The target was a nucleoside 2-deoxyribosyltransferase-like protein, possibly a single domain of it, and the starting design was a helical minibinder of 64 residues.

Target sequence: MTSFFLAGLMQGSRDGNDTADQSYRGDLRDLILAHRPQATIFDPGELMAQWLSADADELRRSHGELATASVLTRTRLAPPVNRLITTFHDLVGLAATADVCVAWLPGHEASMGTAVEMYAAHQAGRHVVAITEMRQNLAVLATATHIVPTLAAFAELLASGALDA

Starting design: SSRSPIRIWARKMRKSLQIKDPEELEKMKKEIIQFVKDNPEVAESLKMTLEQAEEHIERYFKRR

The predicted pose of the binder on its target:
């Protein structure tokens, strides 16, 4: 049974709670399950929502206040922000444990959160598949075991069995 | 909650990436396997049997 972590563009270069369209996660999930019906799929977007649901309004307010400070000091961040950070660290842990980390970075849009997840999976010796046109990005080259340009190319990689070893 | 078994397990797996000493790494692997045995919710969250979860952890540490 193969496990997958769906890393991918969420905030990217956006501010605050603004995120890119997340429909790709459903497409990736459907594609993976079509090829591996019993795959375990970790979706960090769903997990973050689940793990932080009780604190949503407080977190939103505290996260937004970060934009007004001239200096942010890690050790002085408010408790809700620290819970958000702890949640991110836990999600990075799951990225490292999955057999395959799939990084959705469409076209040329970078994501720092995705890069952290890719690096953790790389350090753990896992397959890291970047779905991106950024074939010359050093962070992608340094962490990915496979770089494919499209979802269709990812499907071909799944069918080939290359990710099963 | 940040103290749920699946989140604690994820932290242990991530922290193992910082271990370079083979003896410490083997000890951490055994601790993680024992944690899964003591907390069946972890395997359930992974949609794995206990045996499958233990095999998964063994593969994770072998590939490193």
């Amino acid at each position: 049974m193969t496990s997958f972590f769906l890393a991918g563009l969420m905030q990217g270069s956006r501010d605050g709670n603004d995120t890119a369209d997340q429909s790709y996660r459903g497409d990736l999930r459907d594609l993976i399950l079509a090829h591996r019906p019993q795959a375990t799929i970790f979706d960090p977007g769903e997990l973050m929502a689940q793990w932080l649901s009780a604190d949503a309004d407080e977190l939103r307010r505290s996260h937004g206040e970060l934009a007004t400070a001239s200096v942010l000091t890690r050790t002085r961040l408010a408790p809700p922000v620290n819970r958000l950070i702890t949640t991110f660290h836990d999600l990075v842990g799951l990225a490292a444990t999955a057999d395959v980390c799939v990084a959705w970075l469409p076209g040329h849009e970078a994501s720092m959160g995705t890069a952290v997840e890719m690096y953790a999976a790389h350090q753990a010796g896992r397959h890291v598949v970047a779905i991106t046109e950024m074939r010359q990005n050093l962070a992608v080259l340094a962490t990915a075991t496979h770089i494919v340009p499209t979802l269709a190319a990812f499907a071909e990689l799944l069918a080939s069995g290359a990710l099963d070893a | 909650s940040s103290r749920s078994p699946i989140r604690i397990w994820a932290r242990k797996m991530r922290k193992s990436l910082q271990i370079k000493d083979p003896e410490e790494l083997e000890k951490m692997k055994k601790e993680i396997i024992q944690f899964v045995k003591d907390n069946p919710e972890v395997a359930e969250s992974l949609k794995m049997t206990l045996e499958q979860a233990e095999e998964h952890i063994e593969r994770y540490f072998k590939r490193r």

The structures and outcomes described here were all computed predictions, with no experimental check.

The binder sat on the target mainly through its first and fourth helices. In the first, R7 and R11 formed salt bridges with target D90, and R7 also touched target W51 and T87. Binder W9, A10, M13, R14 and L17 covered a surface including target H89, G93, L94, T97 and A124. In the fourth helix, R59 and R63 paired with target D99, while Y60 lay against target T97, A124 and R126. All mutations below were made in the binder, each candidate starting from the working design, the best so far.

## Candidate 1: R7Q, L17R

Grafting R7Q and L17R onto the starting design loosened its predicted grip. Binder R7 had paired with target D90, and L17 had rested on target A120, Q123 and A124. The candidate could not be placed reliably. Either losing the salt bridge or putting a charge on a largely nonpolar patch could have been responsible.

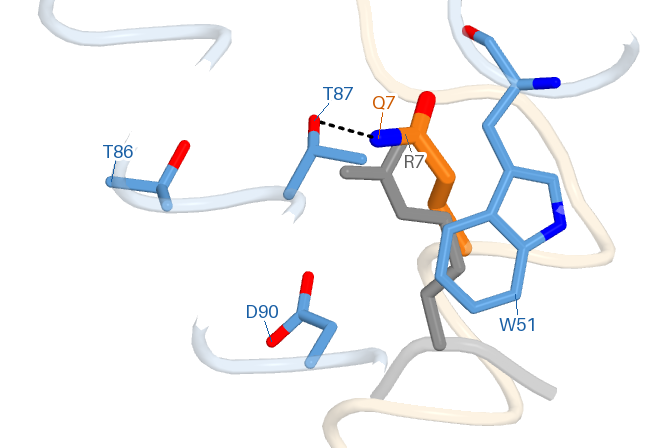
R7Q beside target W51, T86, T87 and D90, with the old side chain gray, the new one orange and target residues blue. In every panel, a dashed line is a polar contact in that particular model; the discussion ignores those that don't recur across predictions.

## Candidate 2: R11L, Q52F

Predicted affinity with R11L and Q52F was compromised. Binder R11 had formed a salt bridge with target D90, and Q52 had touched target M1. No dependable binding position emerged. Leucine cannot pair with a carboxylate, a plausible cost, though the bulkier phenylalanine might also have contributed.

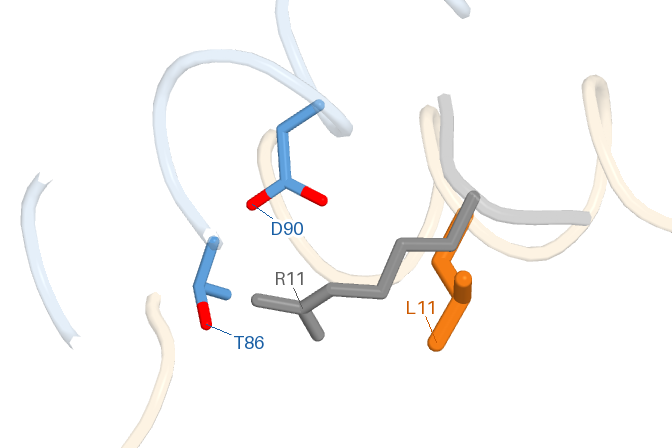
R11L with target T86 and D90.

## Candidate 3: R7I, R11I, R63N

The combination of R7I, R11I and R63N was probably a worse binder by prediction. These arginines had paired with target D90 (R7 and R11) and D99 (R63), and without them the docking was uncertain. Stripping positive charge from around the aspartates seemed a likely cause. The starting design remained the working design.

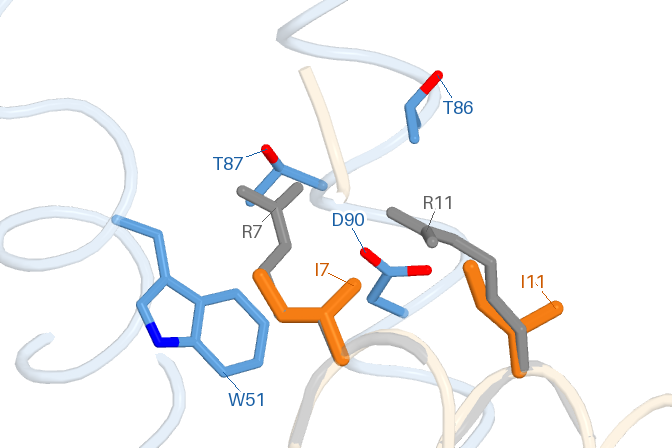
R7I and R11I, laid onto the earlier design's pose, with target W51, T86, T87 and D90.

## Candidate 4: I6A, R7Q, E23A

When the binder took on I6A, R7Q and E23A, the result was a predicted improvement in binding. Binder I6 had only grazed target W51, whereas A6 settled against it, as did A10, suggesting that a smaller side chain let the helix approach the ring. Q7 kept contact with W51 and hydrogen-bonded to target T87 and D90, while binder R3 gained a salt bridge to D90. Position 23 stayed off the interface, and binder W9 lost contact with target T97.

This became the working design. Since R7Q was acceptable here, L17R looked the likelier problem in candidate 1, although the accompanying mutations differed.

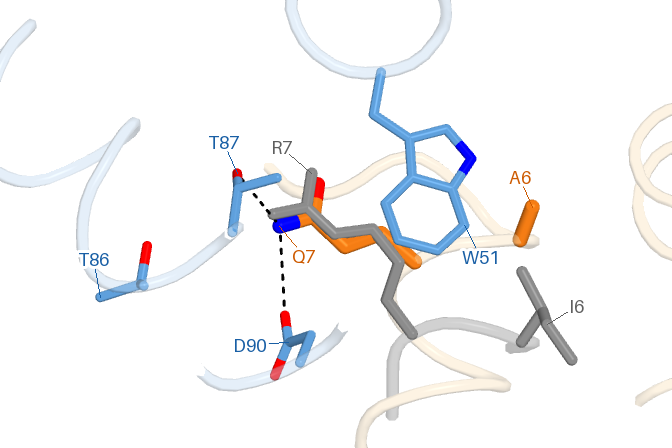
R7Q and I6A with target W51, T86, T87 and D90.

## Candidate 5: R3N, W9L, R64W

R3N, W9L and R64W made predicted binding much weaker. Binder R3 had paired with target D90, W9 had lain across target F42 and L94, and R64 had no lasting contact. The complex became too uncertain to read. Leucine may have been too small to cover that hydrophobic patch, but its effect was not isolated.

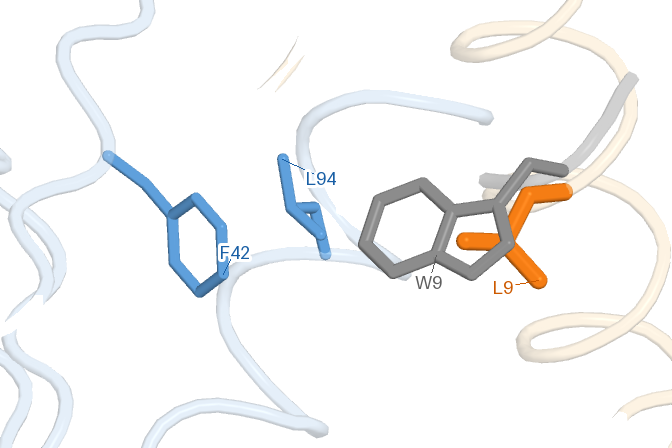
W9L with target F42 and L94.

## Candidate 6: A6R, R59K

Adding A6R and R59K greatly loosened the modelled grip, leaving no trustworthy arrangement. Binder A6 had fitted against target W51, where arginine may have lacked room. Binder R59 had bonded to the target's M1 backbone and D99. Lysine kept the charge, but might not have spanned those partners as the broad guanidinium group did.

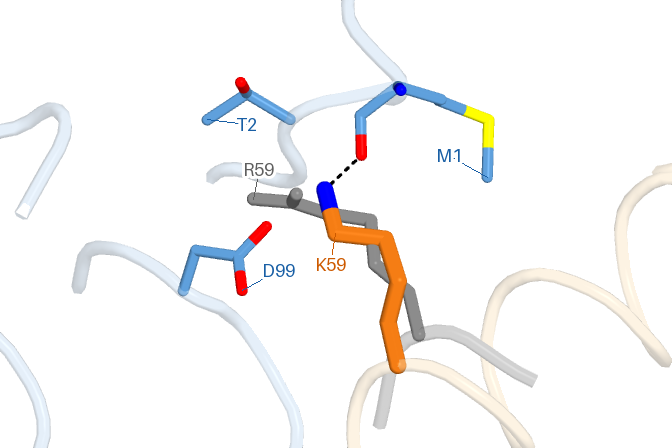
R59K with target M1, T2 and D99.

## Candidate 7: Q7F, H56L

With Q7F and H56L, predicted affinity was severely compromised. Binder Q7 had hydrogen-bonded to target T87 and D90, and H56 had leaned on target F42. The candidate found no convincing position. Both replacements were nonpolar, and phenylalanine in particular could not have supplied the glutamine's hydrogen bonds.

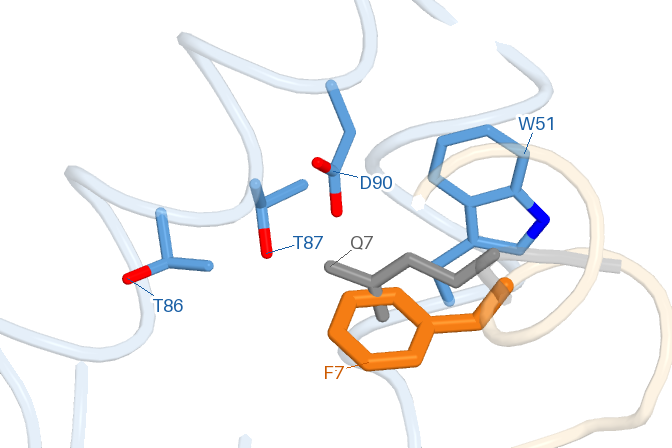
Q7F with target W51, T86, T87 and D90.

## Candidate 8: A6I, W9F, M48Q

The computed verdict on A6I, W9F and M48Q was probably a much worse binder, with its placement unresolved. The mutations restored bulk beside target W51, shrank the ring that had covered target F42 and L94, and made polar a side chain that had rested on target T40 and F42. Any of these could have spoiled the packing.

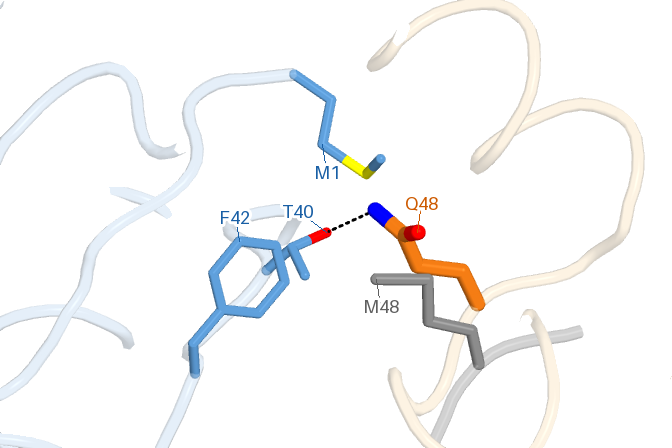
M48Q with target M1, T40 and F42.

## Candidate 9: Q7F, R14L, R63E

Taking on Q7F, R14L and R63E brought a large predicted loss of binding. Binder Q7 and R14 had both engaged target D90, and R63 had paired with target D99. No reliable complex was obtained. The likely picture was D90 deprived of polar partners and D99 facing a like charge.

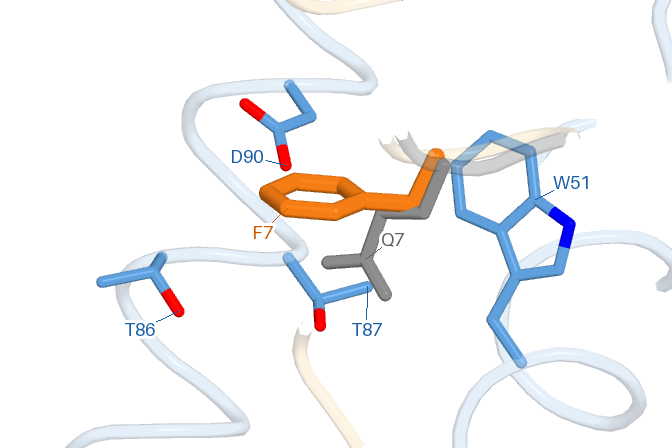
Q7F, laid onto the earlier design's pose, with target W51, T86, T87 and D90.

## Candidate 10: Q7R, K47Y, E55P

Q7R, K47Y and E55P made modelled binding far weaker, and the docking was again uncertain. Binder K47 had formed a salt bridge with target E46, which tyrosine could not replace. E55 had bonded to the target's M1 backbone, and proline there risked distorting the fourth helix. Arginine at position 7 had docked in the starting design, so it was a less obvious suspect.

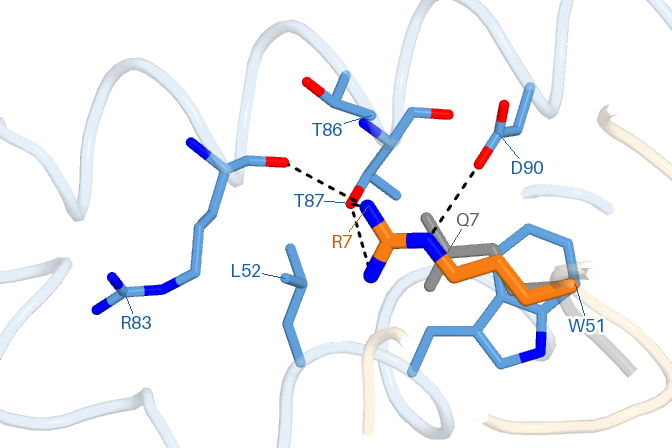
Q7R with target W51, L52, R83, T86, T87 and D90.

## Candidate 11: R3A, A6E, R14E

Introducing R3A, A6E and R14E loosened the predicted grip. Binder positions 3 and 14 lost their salt bridges to target D90, and E14 kept contact with target G93 but not H89. E6 still touched target W51. Binder R11 took up pairing with D90, apparently too little to offset the added negative charge, and M13 slipped off target T97.

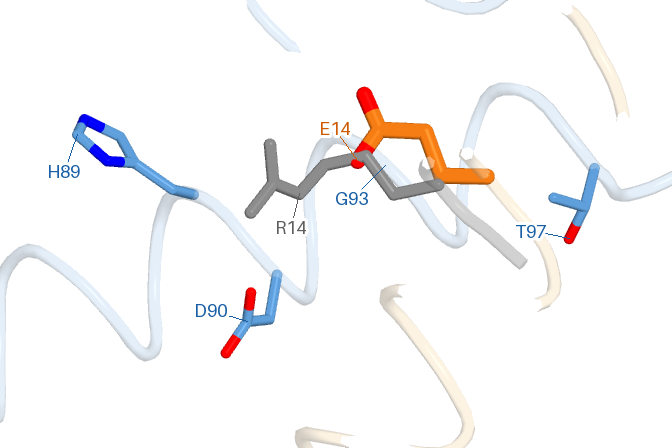
R14E with target H89, D90, G93 and T97.

## Candidate 12: K37R, E55A

Predicted affinity improved with K37R and E55A, and both were carried forward. Neither lysine nor arginine at binder position 37 held a steady contact, and A55 gave up the glutamate's hydrogen bond and packing with target M1. The contacts did not explain the gain. Alanine's preference for helices, or less negative charge facing the target, may have helped.

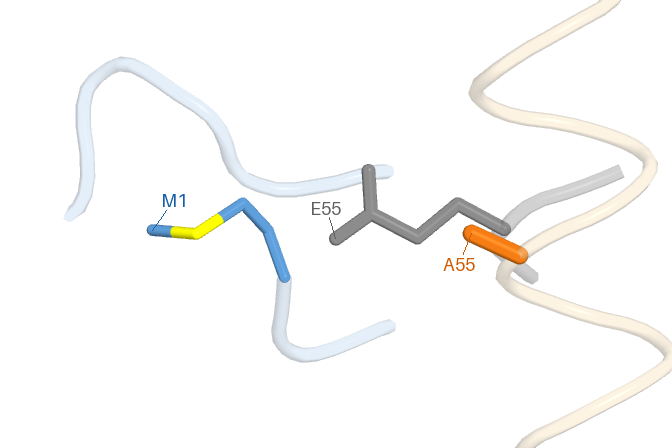
E55A with target M1.

## Candidate 13: M13Q, M48L

M13Q with M48L probably gave a worse binder, according to the prediction. Binder M13 had rested on target T97, which Q13 only brushed. L48 kept contact with target T40 but lost F42. The long, flexible, nonpolar methionines seemed to fill these spots better, though the two losses could not be separated.

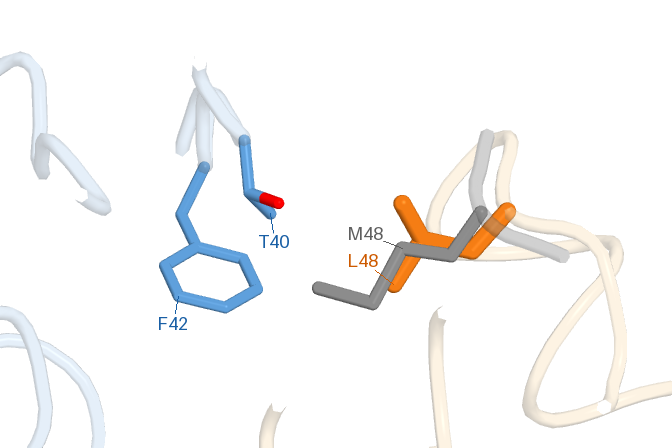
M48L with target T40 and F42.

## Candidate 14: S4M, Q7T

Once the binder took on S4M and Q7T, the result was a predicted loss of binding. Binder M4 reached target Q50 and W51, where serine had hardly touched. T7 stayed on W51 but lost the hydrogen bond to target T87, perhaps being too short. Binder R3 also let go of target D90, and W9 of target F42. The added packing apparently did not compensate.

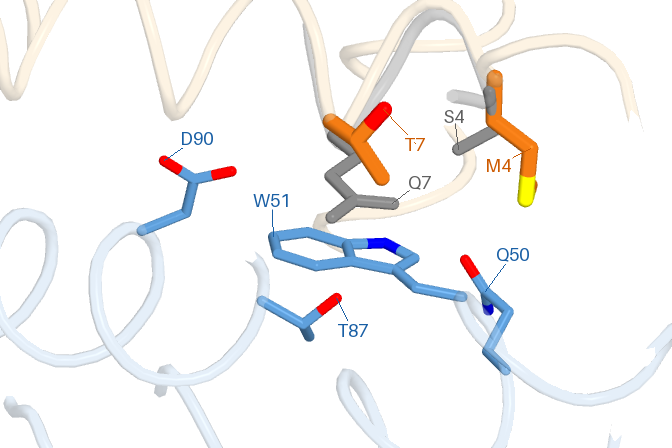
Q7T and S4M with target Q50, W51, T87 and D90.

## Candidate 15: S4P, S45G

S4P and S45G made predicted binding stronger, giving a new working design. Binder P4 lay against target W51, a contact serine had scarcely made. Proline stacks well on aromatic rings and may also have stiffened this loop. G45 lost the serine's hydrogen bond to target Q50, and binder R3 lost its salt bridge to target D90, so neither interaction appeared essential.

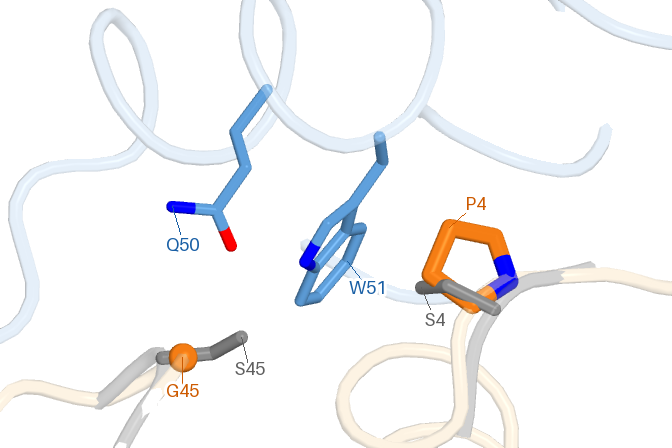
S45G and S4P with target Q50 and W51.

## Candidate 16: R3H, Q7A

Grafting R3H and Q7A onto the working design sharply loosened its predicted grip. Binder R3 had by now been hydrogen-bonding to target T86 and T87, whereas H3 made no lasting contact. A7 still touched target W51 but could not bond to T87 or D90. Together the mutations removed much of the polar anchoring on this target helix.

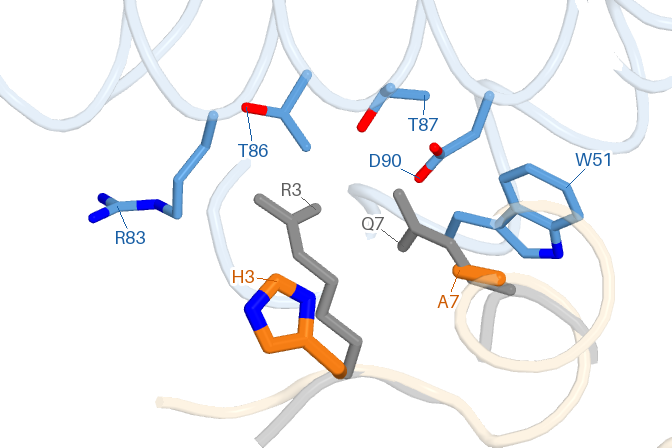
Q7A and R3H with target W51, R83, T86, T87 and D90.

## Candidate 17: R3I, D21S, M28A

With R3I, D21S and M28A, computed affinity improved, and all were kept. Binder I3 gave up the bonds to target T86 and T87, and positions 21 and 28 remained off the interface. Elsewhere, binder M48 gained contact with target F42, H56 bonded to target S3, and R63 bonded to the target's A98 backbone. The benefit therefore seemed indirect, perhaps a small resettling of the helices. Since the R3 bonds proved dispensable, Q7A became the likelier cause of the loss in candidate 16.

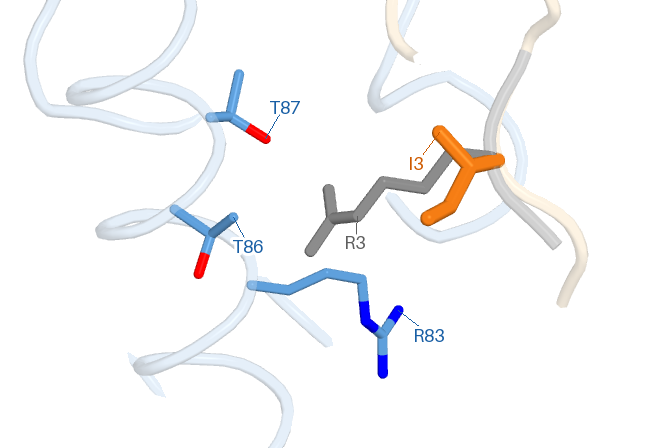
R3I with target R83, T86 and T87.

## The final design

Candidate 17 was the best overall, predicted to bind far better than the start and with a confidently modelled interface. It carried R3I, S4P, I6A, R7Q, D21S, E23A, M28A, K37R, S45G and E55A.

Final design: SSIPPAQIWARKMRKSLQIKSPAELEKAKKEIIQFVRDNPEVAEGLKMTLEQAEAHIERYFKRR

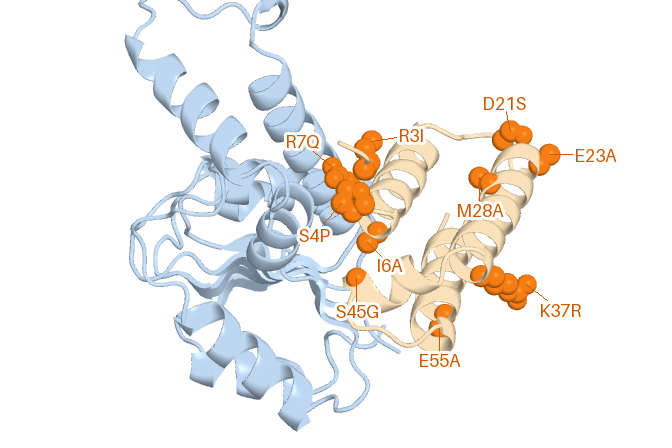
The whole final complex, with the target pale blue, the binder pale orange and side chains that differ from the start as orange spheres.

## What the predictions favored

Because mutations always came in groups, these preferences were inferences. Around target W51, the predictions favored compact binder side chains, namely P4, A6 and A10. At binder position 7 they favored glutamine, able to lie on W51 while hydrogen-bonding to target T87 and D90. Every candidate with a nonpolar or shorter residue there fared worse.

The target's acidic residues were best met with positive charge: binder R11 and R14 at D90, R59 and R63 at D99, and K47 at E46. Between them, the predictions favored large or flexible residues that pack well, with binder W9 on target F42 and L94, M48 on T40 and F42, M13 and Y60 on T97, and L17 on A96. Binder H56 combined packing on target F42 with hydrogen bonds to target S3 and T97.

The changes to avoid, by prediction, were bulk or charge at binder position 6, smaller or more polar residues on the hydrophobic patch, acidic residues facing the target's aspartates, and probably proline within the fourth helix. Peripheral hydrogen bonds from binder positions 3, 45 and 55 could be given up.